Mutating an antibody Fv against ephrin-A5

The target is the receptor-binding domain of mouse ephrin-A5: ADRYAVYWNSSNPRFQRGDYHIDVCINDYLDVFCPHYEDSVPEDKTERYVLYMVNFDGYSACDHTSKGFKRWECNRPHSPNGPLKFSEKFQLFTPFSLGFEFRPGREYFYISSAIPDNGRRSCLKLKVFVRPTN

The starting Fv, with VH and VL each numbered sequentially: VH: EVQLVQSGAEVKKPGESLKISCKGSGYELIYEYLGWVRQMPGKGLEWMGLILMAISKTEYSPSFQGQVTISADKSITTAYLQWSSLKASDTAMYYCARVGTLLFPDEFSWGQGTLVTVSS VL: DIVMTQTPLSSPVTLGQPASISCRSSQSLLYSNGRNFLSWLQQRPGQPPRLLIYEASNRASGVPDRFSGSGAGTDFTLKISRVEAEDVGVYYCMQTLQRPLTFGGGTKVEIK

The predicted pose of the binder on its target:
């Protein structure tokens, strides 16, 4: 199983192009690394985000409010153990009734909203395509 | 569009075995849950269980655990519901269904149903 | 298992008049994202079920505007604003929050 690292910050050139995507296989992982700063950087100068899984309309409009699923909070910019890291396994099956299950040949979408909210001007978004198994 | 075609009606005697089938219209259905639903005469709908064909993973509703076997042949995109020894109380309409998920809650499709009659 | 209770068992309705069907669950169907995992199915006489409403209030593709769903948590309602002859059948609520999936007992809508 492969792992795909995504550094979720506005200085990442992949996000600056607006077309960041990854192609994954079933049982691969996405590792999201939150922004992280030295203690000397004031919190109001740090990037902080809430990350959502959304449908295509939410991705296009950068709008989590109608059909988004909150996934992770990047809210500890000075964590003593380095950046917060969140992982998604692109699994076909989960024993948890409300766990996220992924299907080959489908696209999935992640967006973020800033903390504090800045009216979607800092929308970072990621598209994930799950490759057909054949 | 997704189509589910079930095997024909069955008339059986108590104690006989039976295997009914549900064939999907596209190979991609092996990555989706297919479920079986019982409807006894004049009664409501009951979930029996689910299968994810791609990995042969089954889940049974508790009242049906040990009462039936759900299986599949993914090479022909077909799920099965099977009894080793039928009872008169197994007389019912049986539906197969593609089951919507958290991310795709509107993706339900239903087979036409298979009527099973078990009588002396 | 989440128990689903529907009322009424039967709803005879004059053609063109509204019908209202209630569904109550033994536990909240509200997920942490604010969505309610409750669906409504229609089964016309002699036909398989068909999806009408998903996530409590969203109409499935091809479902007429006269069908609407509402409610949250443990209490949900399906309304038909003006019953037509083709609306005769049995309506089921279904929870999709937990496995095993479970149905309500059904409500028969008929023209009186």

Every structure and binding effect here is computed, with nothing measured.

The first step changes E to V at VH position 107, where the glutamate forms a salt bridge with target R106. Does this variant hold on to the target more tightly?

Prediction: Seemingly not; its grip loosens sharply. No reliable bound structure emerges. Valine cannot pair with arginine's positive charge, so the missing salt bridge is the likely cause. The starting Fv remains the working design.

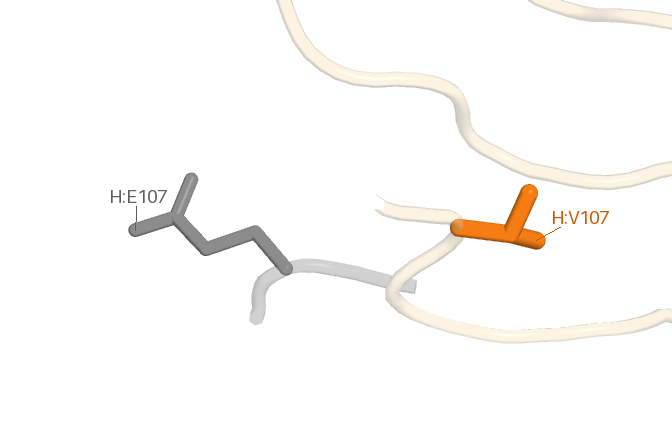
E to V at VH position 107, with the old side chain gray and the new one orange; target residues, blue in the close-ups, are not drawn here. Each close-up shows one of several predicted models, with close polar atoms joined by dashes; the description keeps to bonds found in a majority of the models.

Next comes E to I at VH position 59, where the glutamate only grazes target F93. What's the call: keep, cut, or indifferent?

Prediction: Indifferent; computed binding is about flat, and the glutamate stays. Isoleucine rests against target F93, but VH I55 loses touch with that ring and other contacts slip, so gains and losses may cancel.

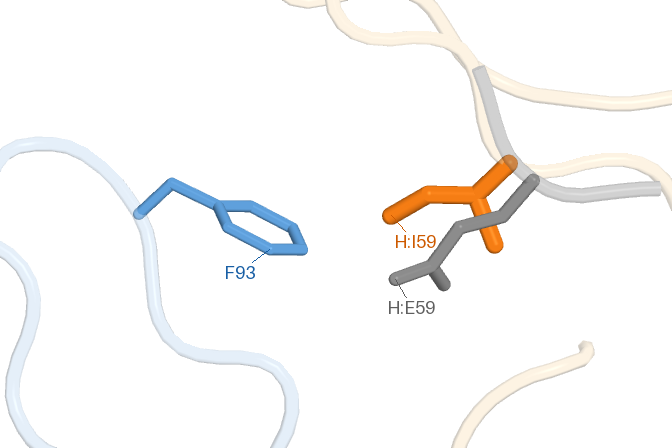
E to I at VH position 59, with target F93.

VH L102 lies against target F69, L98 and F100. Does binding get worse or better with L to G at position 102?

Prediction: Worse, most likely. Glycine makes a backbone hydrogen bond with target L98, but has no side chain to cover this hydrophobic patch. The new bond probably cannot repay the lost packing.

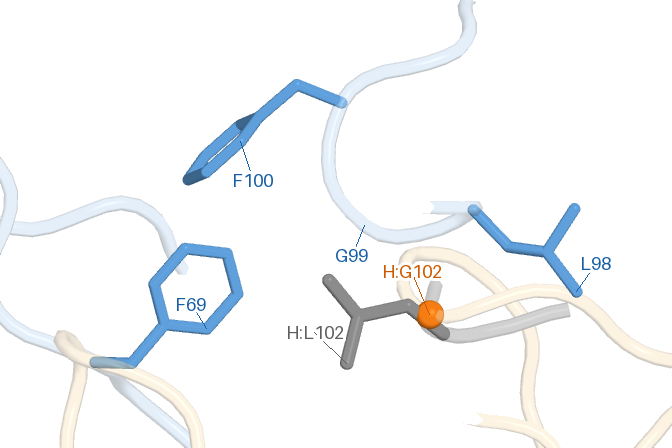
L to G at VH position 102, with target F69, L98, G99 and F100.

This step combines three VH mutations: Y to T at position 27, Y to I at position 33 and E to F at position 59. VH Y27 has no steady contact, VH Y33 touches target F93 and hydrogen bonds to target E101, and VH E59 brushes target F93. Would the Fv hold on more firmly?

Prediction: No, far less firmly. The complex is too uncertain to read. Losing the VH Y33 contacts is a plausible cause, though the mutations cannot be separated.

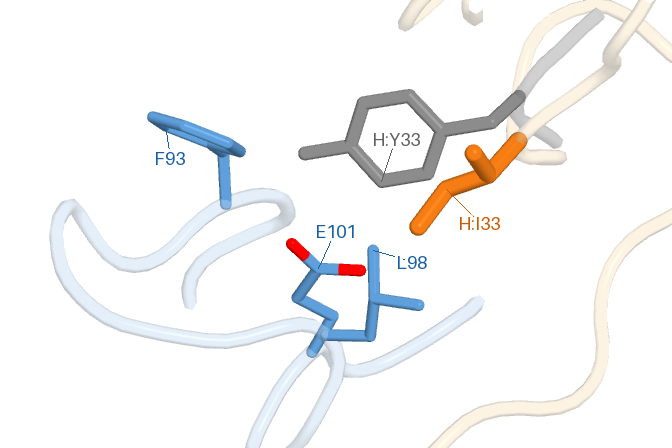
Y to I at VH position 33, with target F93, L98 and E101.

Now take L to F at VH position 103, F to Y at VL position 37 and L to F at VL position 97. VH L103 sits among target M53, F69, F100 and Y108, VL F37 has no consistent partner, and VL L97 touches target L98. Does this variant hold on more tightly?

Prediction: Seemingly yes, by a wide margin, and it becomes the working design. Both new phenylalanines keep the leucines' partners, while VL Y37 reaches target L98. Larger rings may fill these hydrophobic sites better, but this step cannot credit any single mutation.

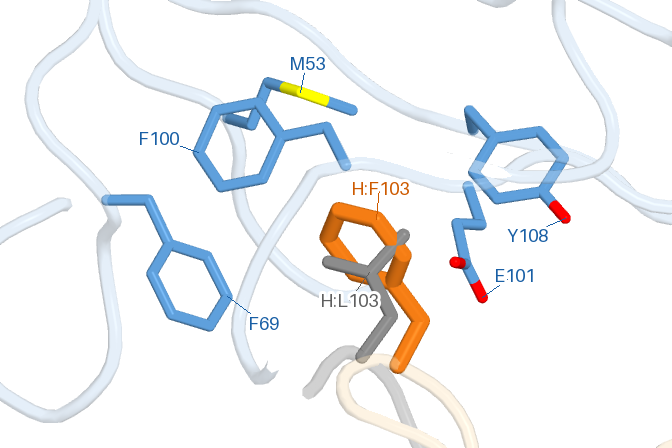
L to F at VH position 103, with target M53, F69, F100 and Y108.

VH E32 makes a salt bridge with target R106. Keep, cut, or indifferent for E to Q at position 32?

Prediction: Cut; expected binding worsens greatly, and no dependable arrangement is found. Glutamine has nearly the shape of glutamate but is neutral, which suggests that the charge is what matters.

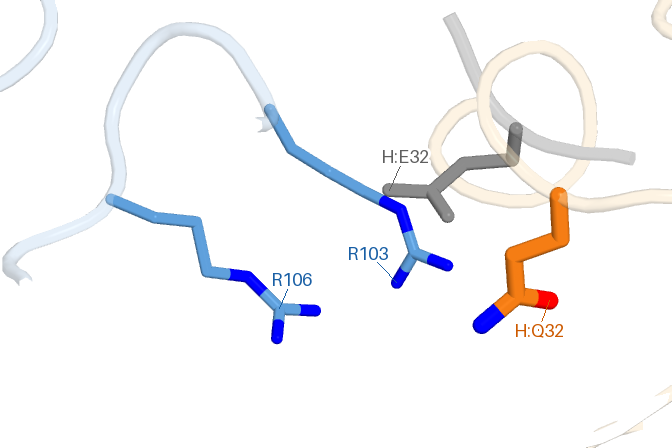
E to Q at VH position 32, with target R103 and R106.

The next variant has A to S at VH position 54, F to P at VH position 103 and N to D at VL position 33. The alanine skims target L92, the phenylalanine contacts target M53, F69, F100 and Y108, and the asparagine leans on target F69. Is binding worse or better?

Prediction: Much worse, most likely. Serine and proline keep the old partners, while aspartate hardly reaches target F69. Elsewhere, VL R99 loses its hydrogen bond to the backbone of target T94. The contacts do not single out a cause.

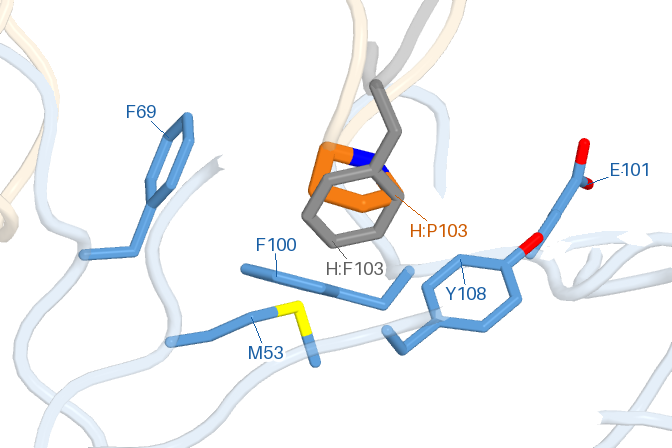
F to P at VH position 103, with target M53, F69, F100 and Y108.

VL F97 rests on target L98. With F to L at position 97, restoring the starting residue, would the Fv hold on more firmly?

Prediction: No, much less firmly. Leucine still touches target L98, and the loop's backbone hydrogen bonds to target S97 rearrange. This lone reversal shows that the phenylalanine matters in the working design, perhaps because its broad ring covers target L98 more fully.

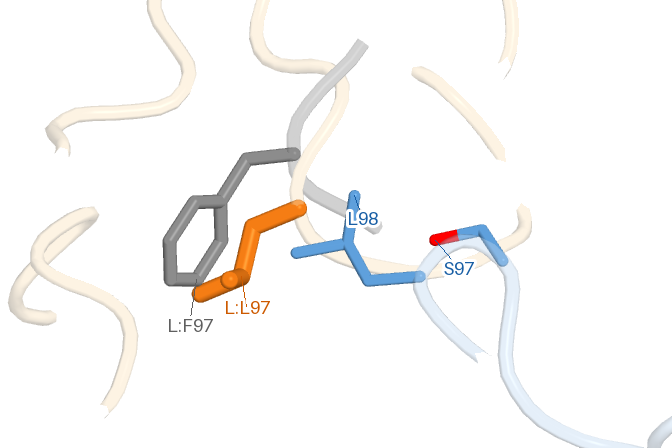
F to L at VL position 97, with target S97 and L98.

Here VH takes Y to W at position 33, F to L at position 103 and E to Q at position 107. The tyrosine contacts target F93 and E101, the phenylalanine sits in the patch around target F100, and the glutamate pairs with target R106. Does the grip tighten?

Prediction: Seemingly not; it loosens a great deal, leaving no trustworthy structure. Removing the charge opposite target R106 is a likely contributor, as in the first step, though the other mutations may add to the loss.

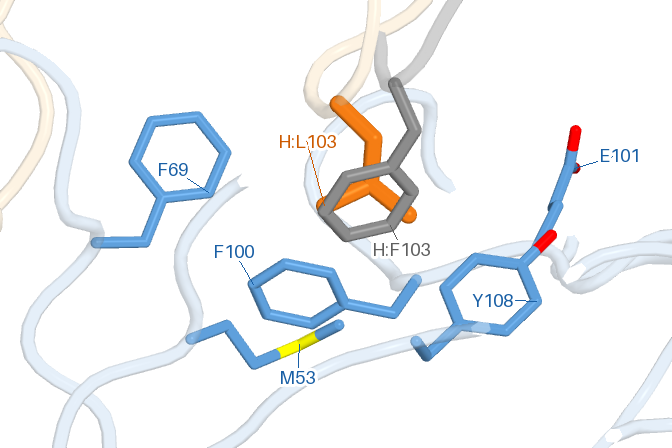
F to L at VH position 103, with target M53, F69, F100 and Y108.

Consider E to Q at VH position 32, L to G at VH position 102 and Y to F at VL position 37. The glutamate bridges to target R106, the leucine covers target F69, L98 and F100, and the tyrosine meets target L98. Keep, cut, or indifferent?

Prediction: Cut; modelled binding falls steeply. VH Q32 lies against target R103 with no salt bridge, VH G102 scarcely meets the patch, and VL F37 still touches target L98. Both VH mutations have already hurt on their own, making them the likely causes.

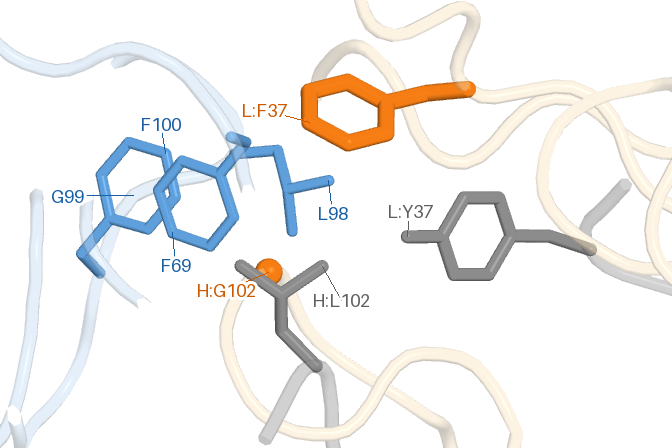
L to G at VH position 102 and Y to F at VL position 37, with target F69, L98, G99 and F100.

Back at VH E107, the salt-bridge partner of target R106, does binding get worse or better with E to N at position 107?

Prediction: Far worse, most likely. Asparagine only just reaches target R106. It is polar, but also shorter and uncharged, so polarity alone seems a poor substitute for the ion pair.

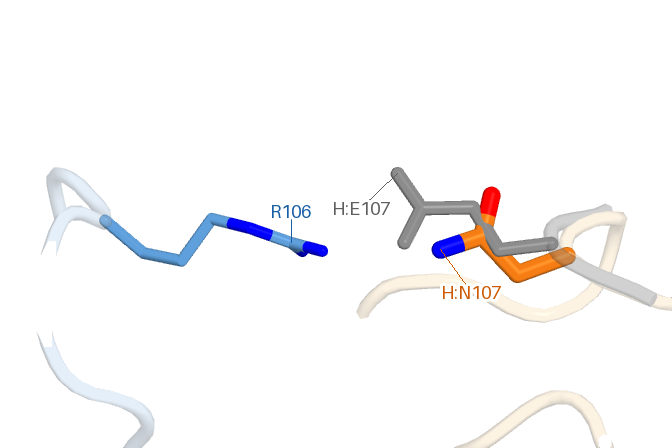
E to N at VH position 107, with target R106.

Another combination brings F to P at VH position 103, N to D at VL position 33 and P to S at VL position 100. VH F103 contacts target M53, F69, F100 and Y108, VL N33 touches target F69, and VL P100 has no stable contact. Would this Fv hold on more firmly?

Prediction: No, about as firmly as before, and the working design stands. The new proline keeps the same partners, aspartate grazes target F69, and serine makes no lasting contact. The first two mutations fare far worse alongside A to S at VH position 54, a difference the contacts do not explain.

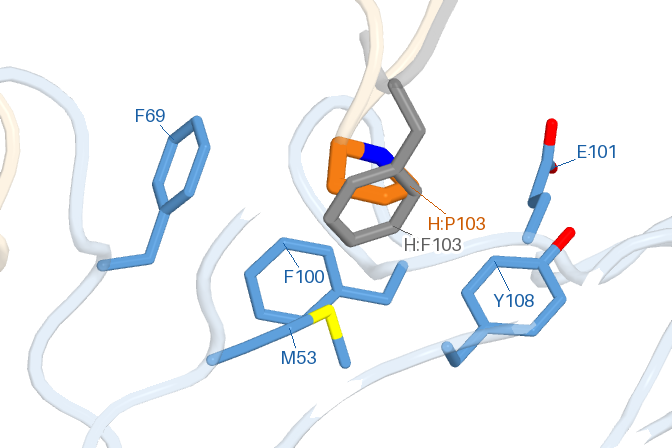
F to P at VH position 103, with target M53, F69, F100 and Y108.

L to Y at VH position 102 replaces the leucine lying on target F69, L98 and F100. Does this variant hold on more tightly?

Prediction: Seemingly not; its grip weakens drastically, and its placement is uncertain. Since glycine also loses ground, the site may need a medium-sized hydrophobic side chain, with tyrosine too bulky or too polar at its tip.

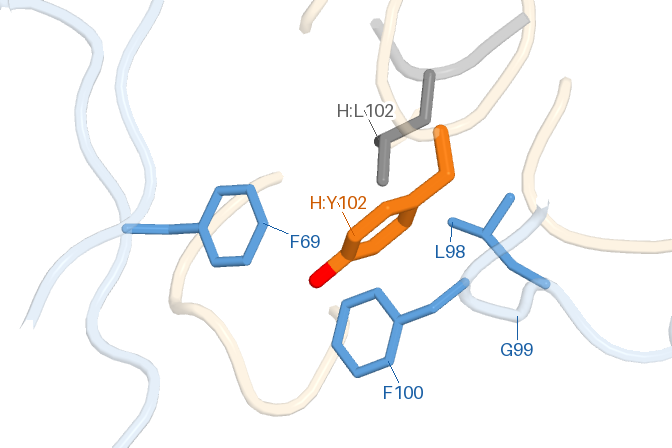
L to Y at VH position 102, with target F69, L98, G99 and F100.

This step joins F to L at VH position 103, Y to W at VL position 31 and F to S at VL position 97. VH F103 occupies the patch around target F100, and both VL residues press against target L98. Keep, cut, or indifferent?

Prediction: Cut; expected binding is much poorer, with no convincing complex. Serine removes the VL ring that even leucine fails to replace, which may explain the loss, although its effect is not isolated here.

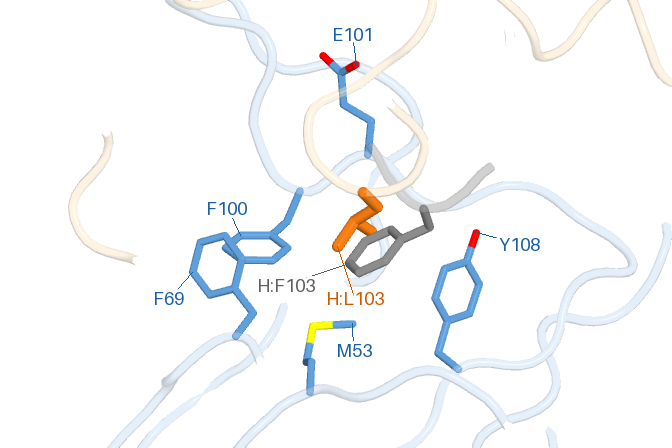
F to L at VH position 103, with target M53, F69, F100 and Y108.

VH F104 nestles against target R106 and Y108. Is binding worse or better with F to W at position 104?

Prediction: Much worse, most likely. There is no reliable structure to inspect. One possibility is that the larger ring crowds target R106 and disturbs its salt bridges.

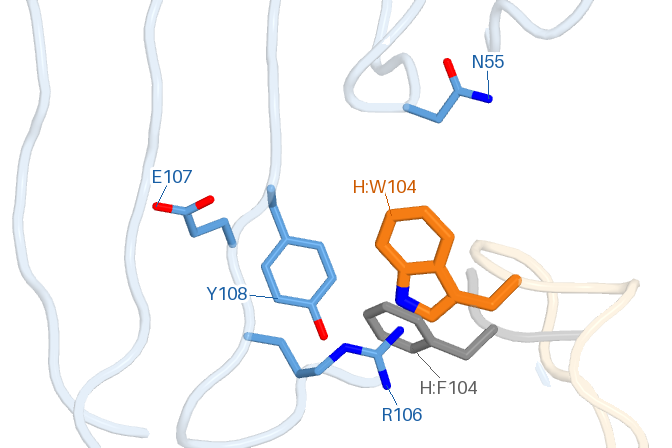
F to W at VH position 104, with target N55, R106, E107 and Y108.

With E to W at VH position 107, an aromatic ring replaces the glutamate paired with target R106. Would the Fv hold on more firmly?

Prediction: No, far less firmly, and the binding geometry is unresolved. Tryptophan can stack against arginine, yet it fares as poorly here as valine and asparagine. The common thread appears to be the missing negative charge.

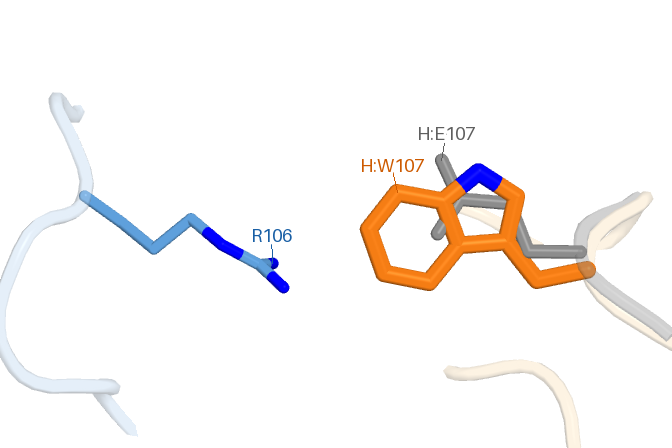
E to W at VH position 107, with target R106.

VL Y37 contacts target L98. Does Y to F at position 37, on its own, tighten the hold?

Prediction: Seemingly yes, and this becomes the working design. Phenylalanine keeps the contact with target L98, while VL R35 loses a hydrogen bond to the backbone of target K67. The contacts offer no clear explanation, though a ring without a hydroxyl may better suit a hydrophobic neighbor. The earlier triple mutation apparently gains despite its tyrosine.

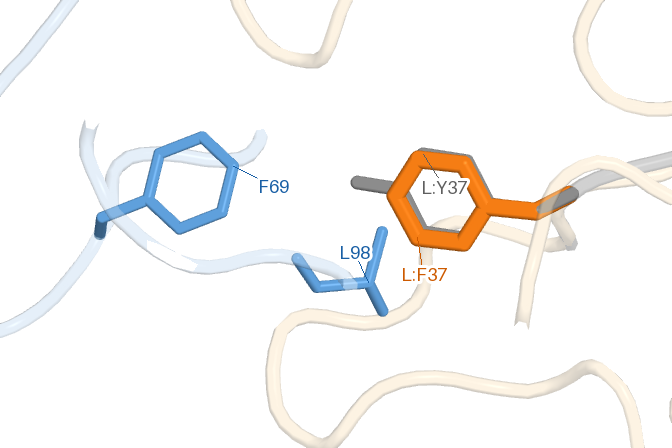
Y to F at VL position 37, with target F69 and L98.

In the working design, VH Y33 rests against target E101 and hydrogen bonds to it. Keep, cut, or indifferent for Y to K at position 33?

Prediction: Keep; computed binding improves slightly. Lysine forms a salt bridge with target E101 and lies along target F93, which VH I55 no longer touches. Its charged tip and hydrocarbon stem plausibly suit an acid beside an aromatic ring.

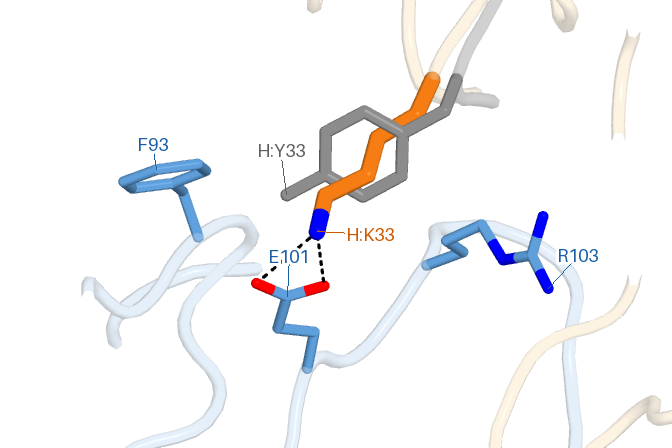
Y to K at VH position 33, with target F93, E101 and R103.

That variant is the best overall, predicted to bind far better than the start. It carries Y to K at VH position 33, L to F at VH position 103 and L to F at VL position 97.

Its sequence: VH: EVQLVQSGAEVKKPGESLKISCKGSGYELIYEKLGWVRQMPGKGLEWMGLILMAISKTEYSPSFQGQVTISADKSITTAYLQWSSLKASDTAMYYCARVGTLFFPDEFSWGQGTLVTVSS VL: DIVMTQTPLSSPVTLGQPASISCRSSQSLLYSNGRNFLSWLQQRPGQPPRLLIYEASNRASGVPDRFSGSGAGTDFTLKISRVEAEDVGVYYCMQTFQRPLTFGGGTKVEIK

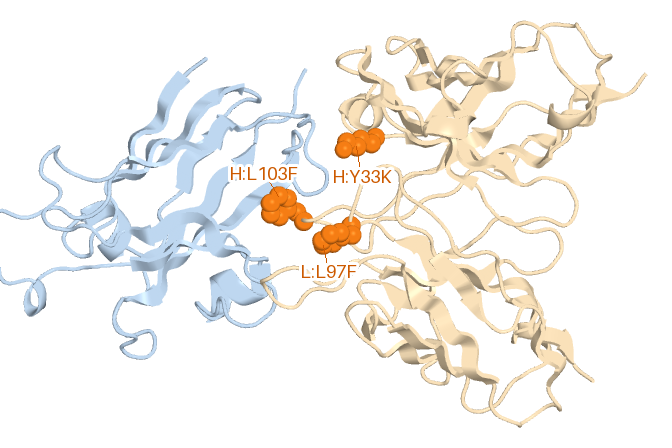
The whole final complex, with the target pale blue, the Fv pale orange and the side chains that differ from the start as orange spheres.

The predictions favor a binder that matches ephrin-A5's charges. Target R106 wants glutamates at both VH positions 32 and 107, and every neutral replacement tried is strongly disfavored. Target E101 pairs with VL R99, and lysine at VH position 33 brings a small further gain.

They also favor closely fitted hydrophobic side chains over target M53, F69, L98, F100 and Y108. That means leucine at VH position 102 and phenylalanine at VH position 104 and VL positions 37 and 97. Phenylalanine at VH position 103 belongs to the best design, but its benefit is never isolated, and proline is tolerated there in one combination.

Beyond neutralizing the two glutamates, the changes to avoid are glycine or tyrosine at VH position 102, tryptophan at VH position 104, a hydroxyl on the ring at VL position 37 and loss of the ring at VL position 97.